# Mutating a minibinder against a BON domain-containing protein

The target was a BON domain-containing protein from Rhizobiaceae.

Target sequence: MVFKEGTFHGEVPEHFDGPHPALLETAVADALAAAGTIDPSDVAVTCEKGTVFLTGRVGSPEEIERAIAIAASVAGVKAVESKLSAG

Starting binder sequence: SLSDREVRELFREMERFGRESAREVDRMIREARSRAELFAADERISYVQFNLSAALKRIEAAPAPSAESAYRTLREISRIHVRDVMRVWRKLNQ

Backbone model:
């Protein structure tokens, strides 16, 4: 995930504790969508305390596994819980 | 940490910013006719989410009575922008 210019800094603070859940949700959504291996149109991403929750629908059971793997690869994600359905 | 009045003031400013930005991003995505315009929408979303997350962090730390509802509402607004990330990339990948 890349931080853009903001009211405080354009850079990550020196003593970074990890991204706020809102930023983590954004980073995971970006990773899922940019991967090109799943259709994320009906996927919702929420994050609490480092756990990412994936809900909604993808095109196949294989896409569920790919979505979980992609979400888990994002820096700051401690766990992924999926309630995705296929079809 | 923020007083209750400061939480309410920050909330009002950030709710306006987040909702107005969501309308702007929605328009940018709908009207985009090039990859460059879609990249601009993505950059706008990142800017908005950076600012919303900074405010969320400050509000979450505040023991003020207004903090819980302010946090919840701004989180909901932030999630509108998360959905829009997926809309941008769907159009980029077509």
């Amino acid at each position: 995930m890349v931080f853009k210019e903001g009211t405080f800094h354009g850079e990550v603070p020196e003593h970074f504790d990890g991204p706020h859940p809102a930023l983590l949700e954004t980073a995971v959504a970006d990773a899922l969508a940019a991967a090109g291996t799943i259709d994320p149109s009906d996927v919702a991403v929420t994050c609490e305390k480092g756990t990412v929750f994936l809900t909604g629908r993808v095109g196949s059971p294989e896409e569920i596994e790919r979505a979980i793997a992609i979400a888990a690869s994002v820096a700051g994600v401690k766990a992924v819980e999926s309630k995705l359905s296929a079809g | 940490s923020l007083s209750d009045r400061e939480v309410r003031e920050l909330f009002r400013e950030m709710e306006r910013f987040g909702r107005e930005s969501a309308r702007e991003v929605d328009r940018m995505i709908r009207e985009a006719r090039s990859r460059a315009e879609l990249f601009a929408a993505d950059e706008r979303i990142s800017y908005v989410q950076f600012n919303l997350s900074a405010a969320l962090k400050r509000i979450e730390a505040a023991p003020a009575p207004s903090a819980e509802s302010a946090y919840r509402t701004l989180r909901e607004i932030s999630r509108i922008h998360v959905r829009d990330v997926m809309r941008v990339w769907r159009k980029l990948n077509q």

All structures and outcomes here came from computational prediction, not from measurement.

## Trial 1: F50N and K57E

Computationally, the binder carrying F50N and K57E bound far more favorably than the starting design, and it became the incumbent, the design to beat. Both positions lay on binder helix 2. Residue 50 only grazed target L23 before and after, and residue 57 stayed against target H20, while binder R75 lost contact with target P21.

These contacts did not explain so large a gain. Glutamate may have suited a neighboring histidine better than lysine did, but neither mutation was tested alone.

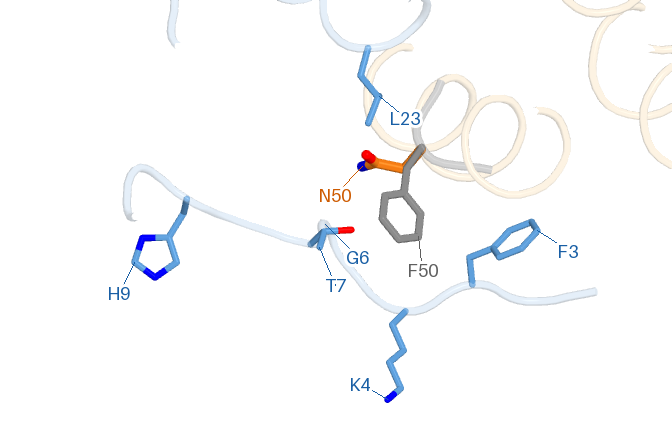
F50N is shown with the old side chain in gray, the new one in orange, and target residues including F3, H9 and L23 in blue. Dashes in these pictures mark polar contacts in a single prediction; some don't hold up in repeat predictions, and the text doesn't count them.

## Trial 2: S53N and A54Y

The predicted grip of the S53N and A54Y variant loosened sharply, and the incumbent stayed. On binder helix 2, S53 had rested against target H20 and L23, whereas A54 had no consistent partner. The variant could not be placed reliably on the target. Both side chains grew, so crowding at either was plausible.

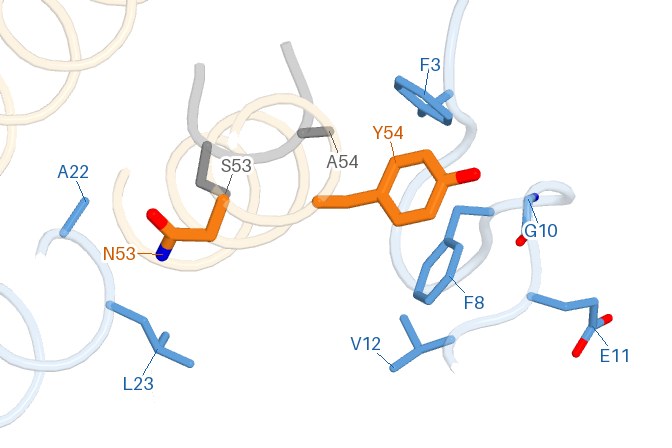
S53N and A54Y are shown with target residues including F3, F8, A22 and L23.

## Trial 3: R79H

In modelled binding, R79H made the binder inferior to the incumbent and was dropped. R79, on binder helix 3, had packed against target E25 and T46 and formed salt bridges with E25 and E48. Histidine offered only a hydrogen bond to E25. Being shorter and mostly uncharged, it presumably could not serve both glutamates.

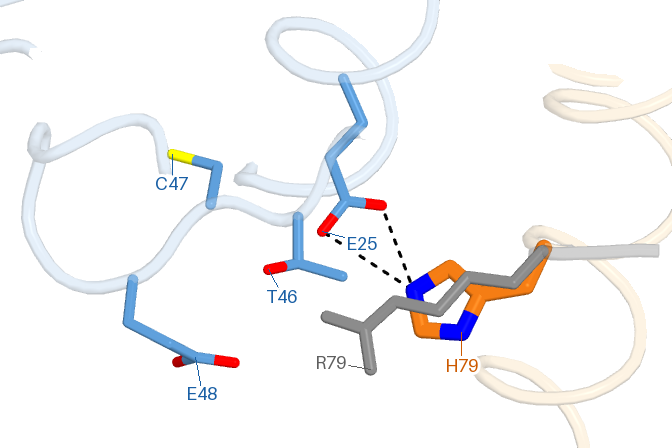
R79H is shown with target E25, T46, C47 and E48.

## Trial 4: L56K and V85Y

As a variant of the incumbent, L56K with V85Y was a much weaker predicted binder and was set aside. Binder L56, on helix 2, had touched target H20, and binder V85, on helix 3, had lain against target A29 and D30. No dependable pose emerged. Either the new charge at 56 or the bulky ring at 85 might have disturbed the packing.

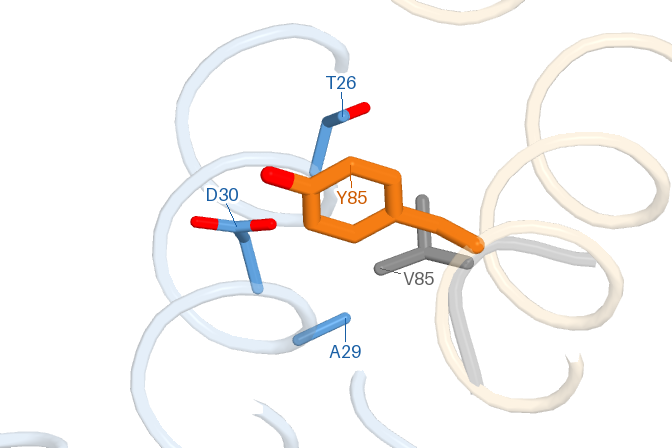
V85Y is overlaid on the earlier design's pose, with target T26, A29 and D30.

## Trial 5: R79T

Swapping in R79T left a far weaker predicted binder, so arginine stayed. The variant had no trustworthy placement from which to read contacts. Threonine is short, branched and neutral, and probably could not replace the salt bridges to target E25 and E48.

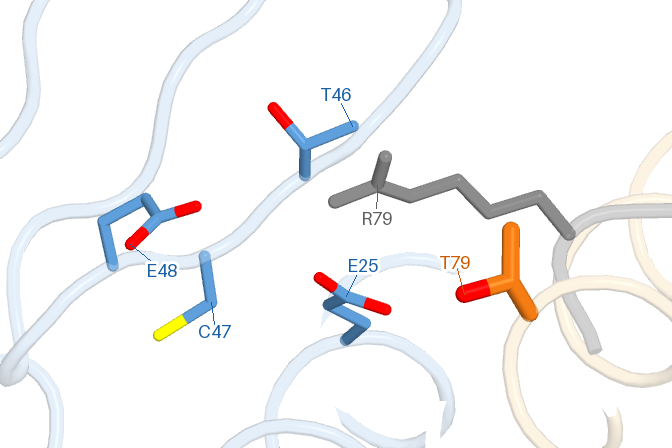
R79T is shown with target E25, T46, C47 and E48.

## Trial 6: R79N

R79N was predicted to impair binding severely and was not kept. Again the binder's position on the target was uncertain. Asparagine can form hydrogen bonds, so the result suggested that polarity alone was too little for target E25 and E48 without arginine's charge and reach.

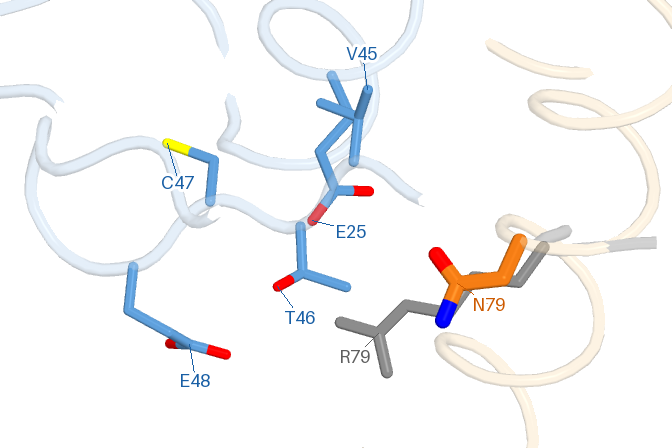
R79N is shown with target E25, V45, T46, C47 and E48.

## Trial 7: Q49W and R90T

Computationally, the binder carrying Q49W and R90T bound far less favorably than the incumbent, which remained. Binder Q49, on helix 2, had packed against and hydrogen-bonded to target T26, while binder R90, on helix 3, only brushed target S41. The variant yielded no convincing complex. A large indole in place of a well-engaged amide was a natural suspect, but R90T could not be cleared.

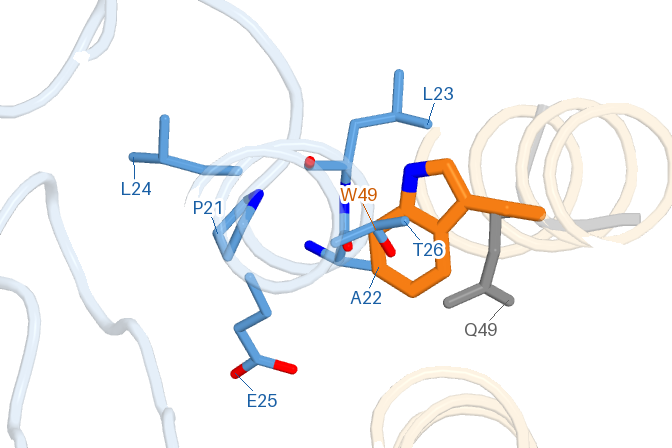
Q49W is overlaid on the earlier design's pose, with target P21 through T26.

## Trial 8: A55R

The modelled grip of the A55R variant loosened greatly, and alanine was retained. A55, on binder helix 2, had made no lasting contact with the target, and the variant's pose was unreliable, so contacts gave no explanation. A long, charged side chain may have interfered with the binder's own helix packing.

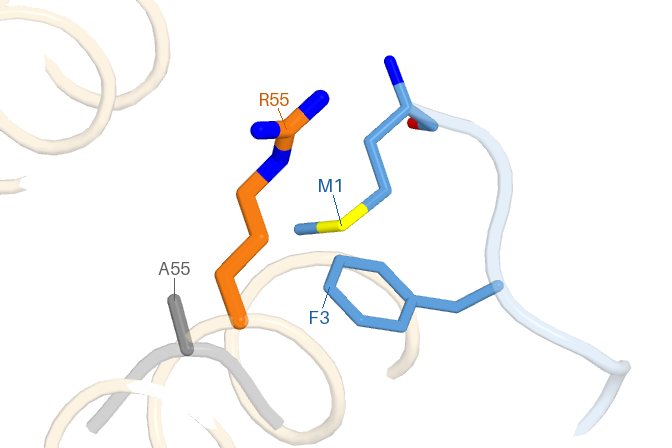
A55R is overlaid on the earlier design's pose, with target M1 and F3.

## Trial 9: E13W

In predicted binding, E13W made the binder far inferior to the incumbent and was discarded. E13 sat on binder helix 1 with no regular target partner, yet the variant could not be confidently positioned. The cause was unclear. As with binder A55, lacking a contact did not make a position free to change.

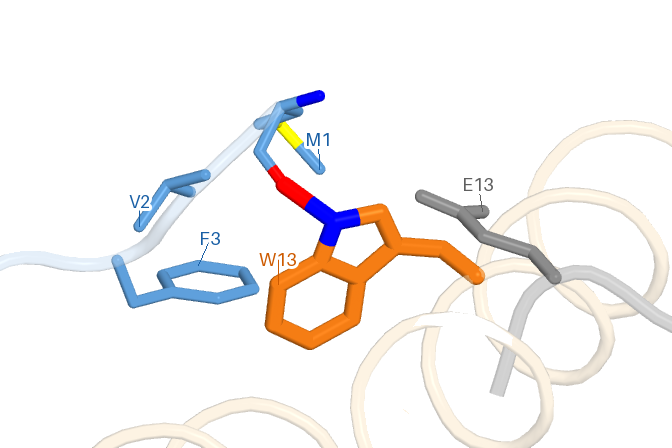
E13W is shown with target M1, V2 and F3.

## Trial 10: S53A

The S53A variant was a stronger predicted binder and became the incumbent. On binder helix 2, serine had touched target H20 and L23, whereas alanine in this model touched L23 alone. Binder Q49 also stopped packing against target T26, though their hydrogen bond survived.

The gain thus came without added contacts. A hydroxyl is costly to bury without a hydrogen-bond partner, so a plain methyl group probably suited the nonpolar leucine better.

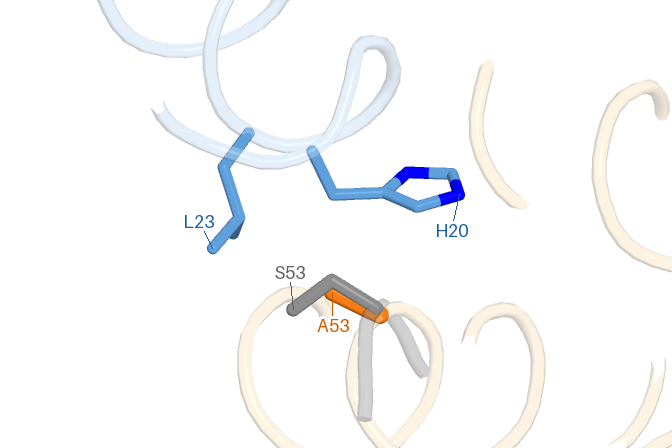
S53A is shown with target H20 and L23.

## Trial 11: A53S and M86R

Swapping in A53S and M86R left a much weaker predicted binder, and neither was kept. Serine at binder position 53 again touched target H20 and L23, and binder Q49 regained its packing against target T26. On binder helix 3, M86 had nestled among target A29, P40 and V43, whereas arginine made only a hydrogen bond to the V43 backbone.

Undoing S53A likely accounted for some of the loss. Giving up methionine's nonpolar packing plausibly added to it.

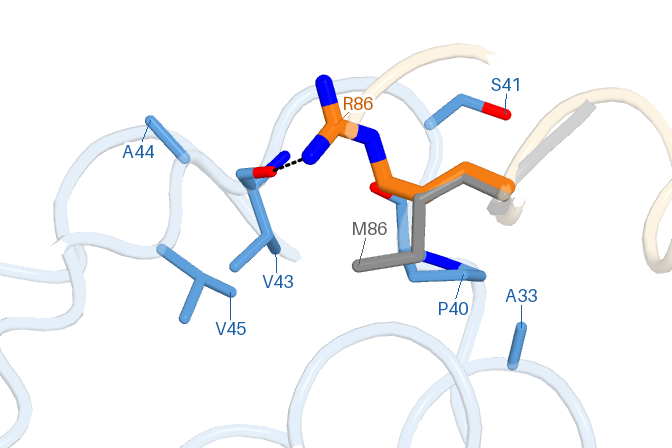
M86R is shown with the old binder overlaid on the new pose, near target residues including A33, P40 and V43.

## Trial 12: M86D

M86D was predicted to impair binding greatly, so methionine stayed. The binder adopted a different pose, in which D86 formed a salt bridge with target R66 instead of packing against A29, P40 and V43. A carboxylate was presumably unwelcome on that nonpolar patch, and a new salt bridge elsewhere did not compensate.

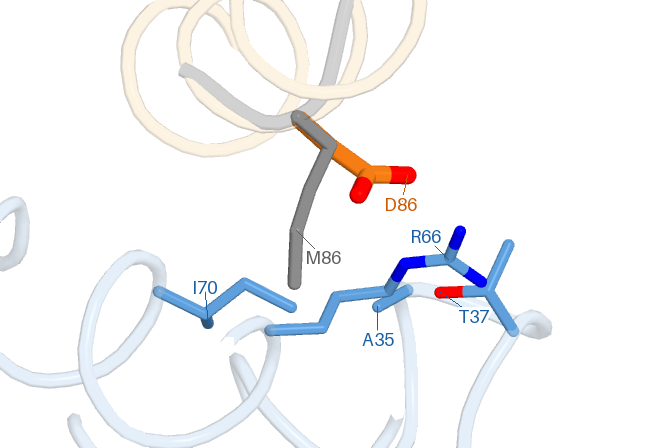
M86D is shown with the old binder overlaid on the new pose, near target A35, T37, R66 and I70.

## Trial 13: R75Y

Computationally, the binder carrying R75Y bound far less favorably than the incumbent and was set aside. R75, on binder helix 3, had formed salt bridges with target E25 and E48 and a hydrogen bond to the C47 backbone. Tyrosine instead lay against target H20, P21, A22 and E25, hydrogen-bonding to E25 and the A22 backbone.

Binder R79 also lost its packing against target E25 and its salt bridge with E48. The ring's broad contact apparently could not replace the network of paired charges.

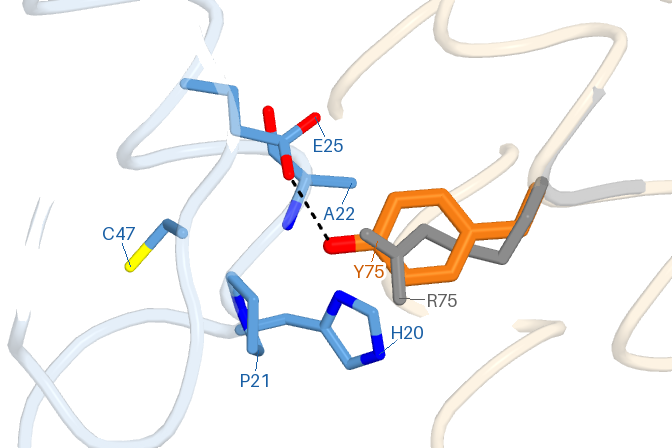
R75Y is shown with the old binder overlaid on the new pose, near target H20, P21, A22, E25 and C47.

## Trial 14: A53V and R79D

The predicted grip of the A53V and R79D variant loosened sharply, leaving the incumbent in place. Valine touched target H20 as well as L23, while aspartate replaced arginine's salt bridges with a negative charge close to target E25. Binder R75 lost its bonds to target C47 and E48 and came against A22, and binder E57 lost contact with target H20.

Charge repulsion was a likely contributor, consistent with the other losses at position 79, but valine's own effect remained unknown.

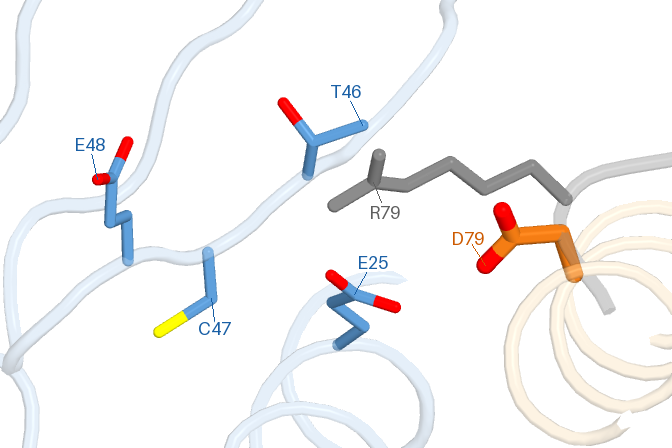
R79D is shown with target E25, T46, C47 and E48.

## Trial 15: Y71L

In modelled binding, Y71L made the binder far inferior to the incumbent and was rejected. Y71, on binder helix 3, had both packed against target H20 and hydrogen-bonded to it. The variant had no reliable pose. Leucine lacks the aromatic ring and the hydroxyl, and either could have mattered.

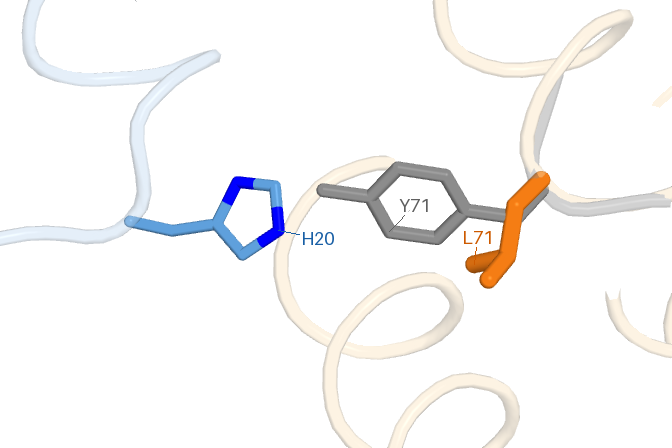
Y71L is overlaid on the earlier design's pose, with target H20.

## Trial 16: Q49L and L56S

As a variant of the incumbent, Q49L with L56S was a far weaker predicted binder and was dropped. On binder helix 2, Q49 had hydrogen-bonded to target T26 and L56 had leaned on target H20. The new complex was too uncertain to interpret. Leucine's side chain cannot make that hydrogen bond and serine offers little packing surface, so either mutation might have been responsible.

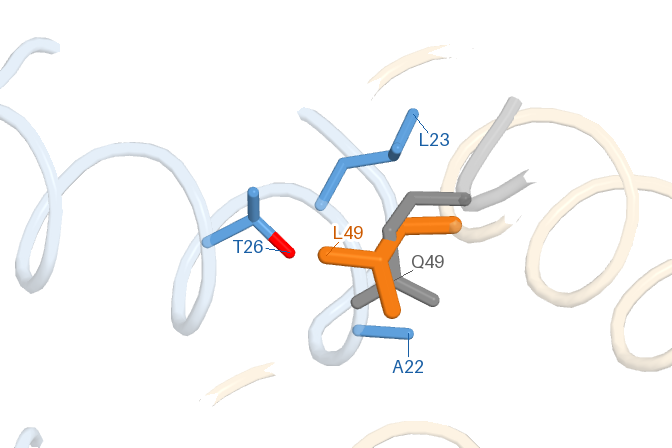
Q49L is overlaid on the earlier design's pose, with target A22, L23 and T26.

## Trial 17: D42L

D42L was predicted to improve binding, and this variant became the incumbent. D42, on binder helix 2, had held a negative charge close to target D30. Leucine made no persistent target contact, while binder N93 regained a hydrogen bond to the backbone of target A33 that the starting design had also made.

The likeliest benefit was relief of repulsion between the two aspartates. Other neutral residues might have served too, but none was tried.

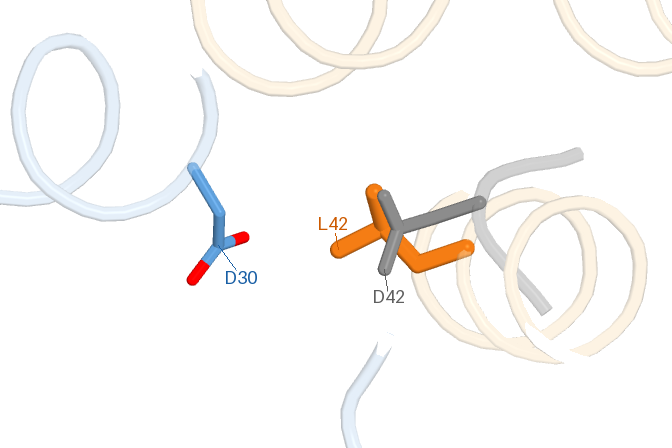
D42L is shown with target D30.

## Trial 18: S46F and L56Y

Swapping in S46F and L56Y left a much weaker predicted binder, and the incumbent stood. On binder helix 2, S46 had lacked a stable partner, whereas phenylalanine reached target F3, T26, A27 and D30. Tyrosine at 56 kept leucine's contact with target H20 and added A22. Binder Q49 gained packing against target T26, but binder E57 and R79 lost theirs against target H20 and E25, respectively.

The added bulk may have nudged the binder out of a better fit, although the effects of the two rings could not be separated.

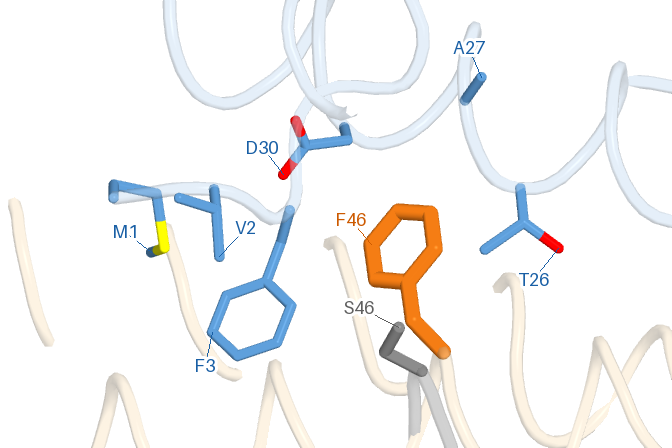
S46F is shown with target residues including F3, T26, A27 and D30.

## The final design and what the predictions favored

The best design came from trial 17 and carried D42L, F50N, S53A and K57E. It was predicted to bind far better than the start, with a confidently modelled interface.

Final binder sequence: SLSDREVRELFREMERFGRESAREVDRMIREARSRAELFAALERISYVQNNLAAALERIEAAPAPSAESAYRTLREISRIHVRDVMRVWRKLNQ

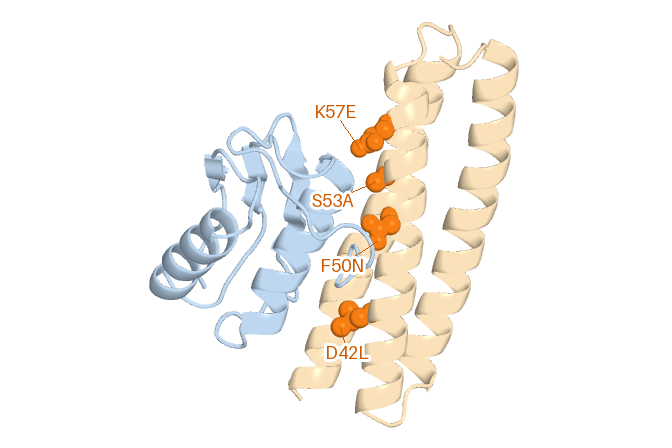
The whole final complex is shown with the target in pale blue, the binder in pale orange, and side chains that differ from the start as orange spheres.

On binder helix 3, the predictions favored long, positive side chains at 75 and 79 facing target E25 and E48, a tyrosine at 71 against target H20, and a nonpolar methionine at 86 on target A29, A33, P40 and V43. Single mutations supported each of these. Binder V82, V85, W89 and N93 extended the interface along the target helix, but were never varied alone.

On binder helix 2, they favored a small nonpolar residue at 53, where alanine met both target H20 and L23 in the final model, and an uncharged one at 42 near target D30. Binder N50 and E57 were favored as a pair. Evidence for a hydrogen-bonding Q49 and an aliphatic L56 was less direct, since both changed only in double mutants.

The predictions argued against placing acidic residues beside the target's carboxylates, putting charge on its nonpolar patch, or adding bulk merely to gain contact. They favored keeping the arginine network intact while removing chemical mismatches elsewhere on the interface.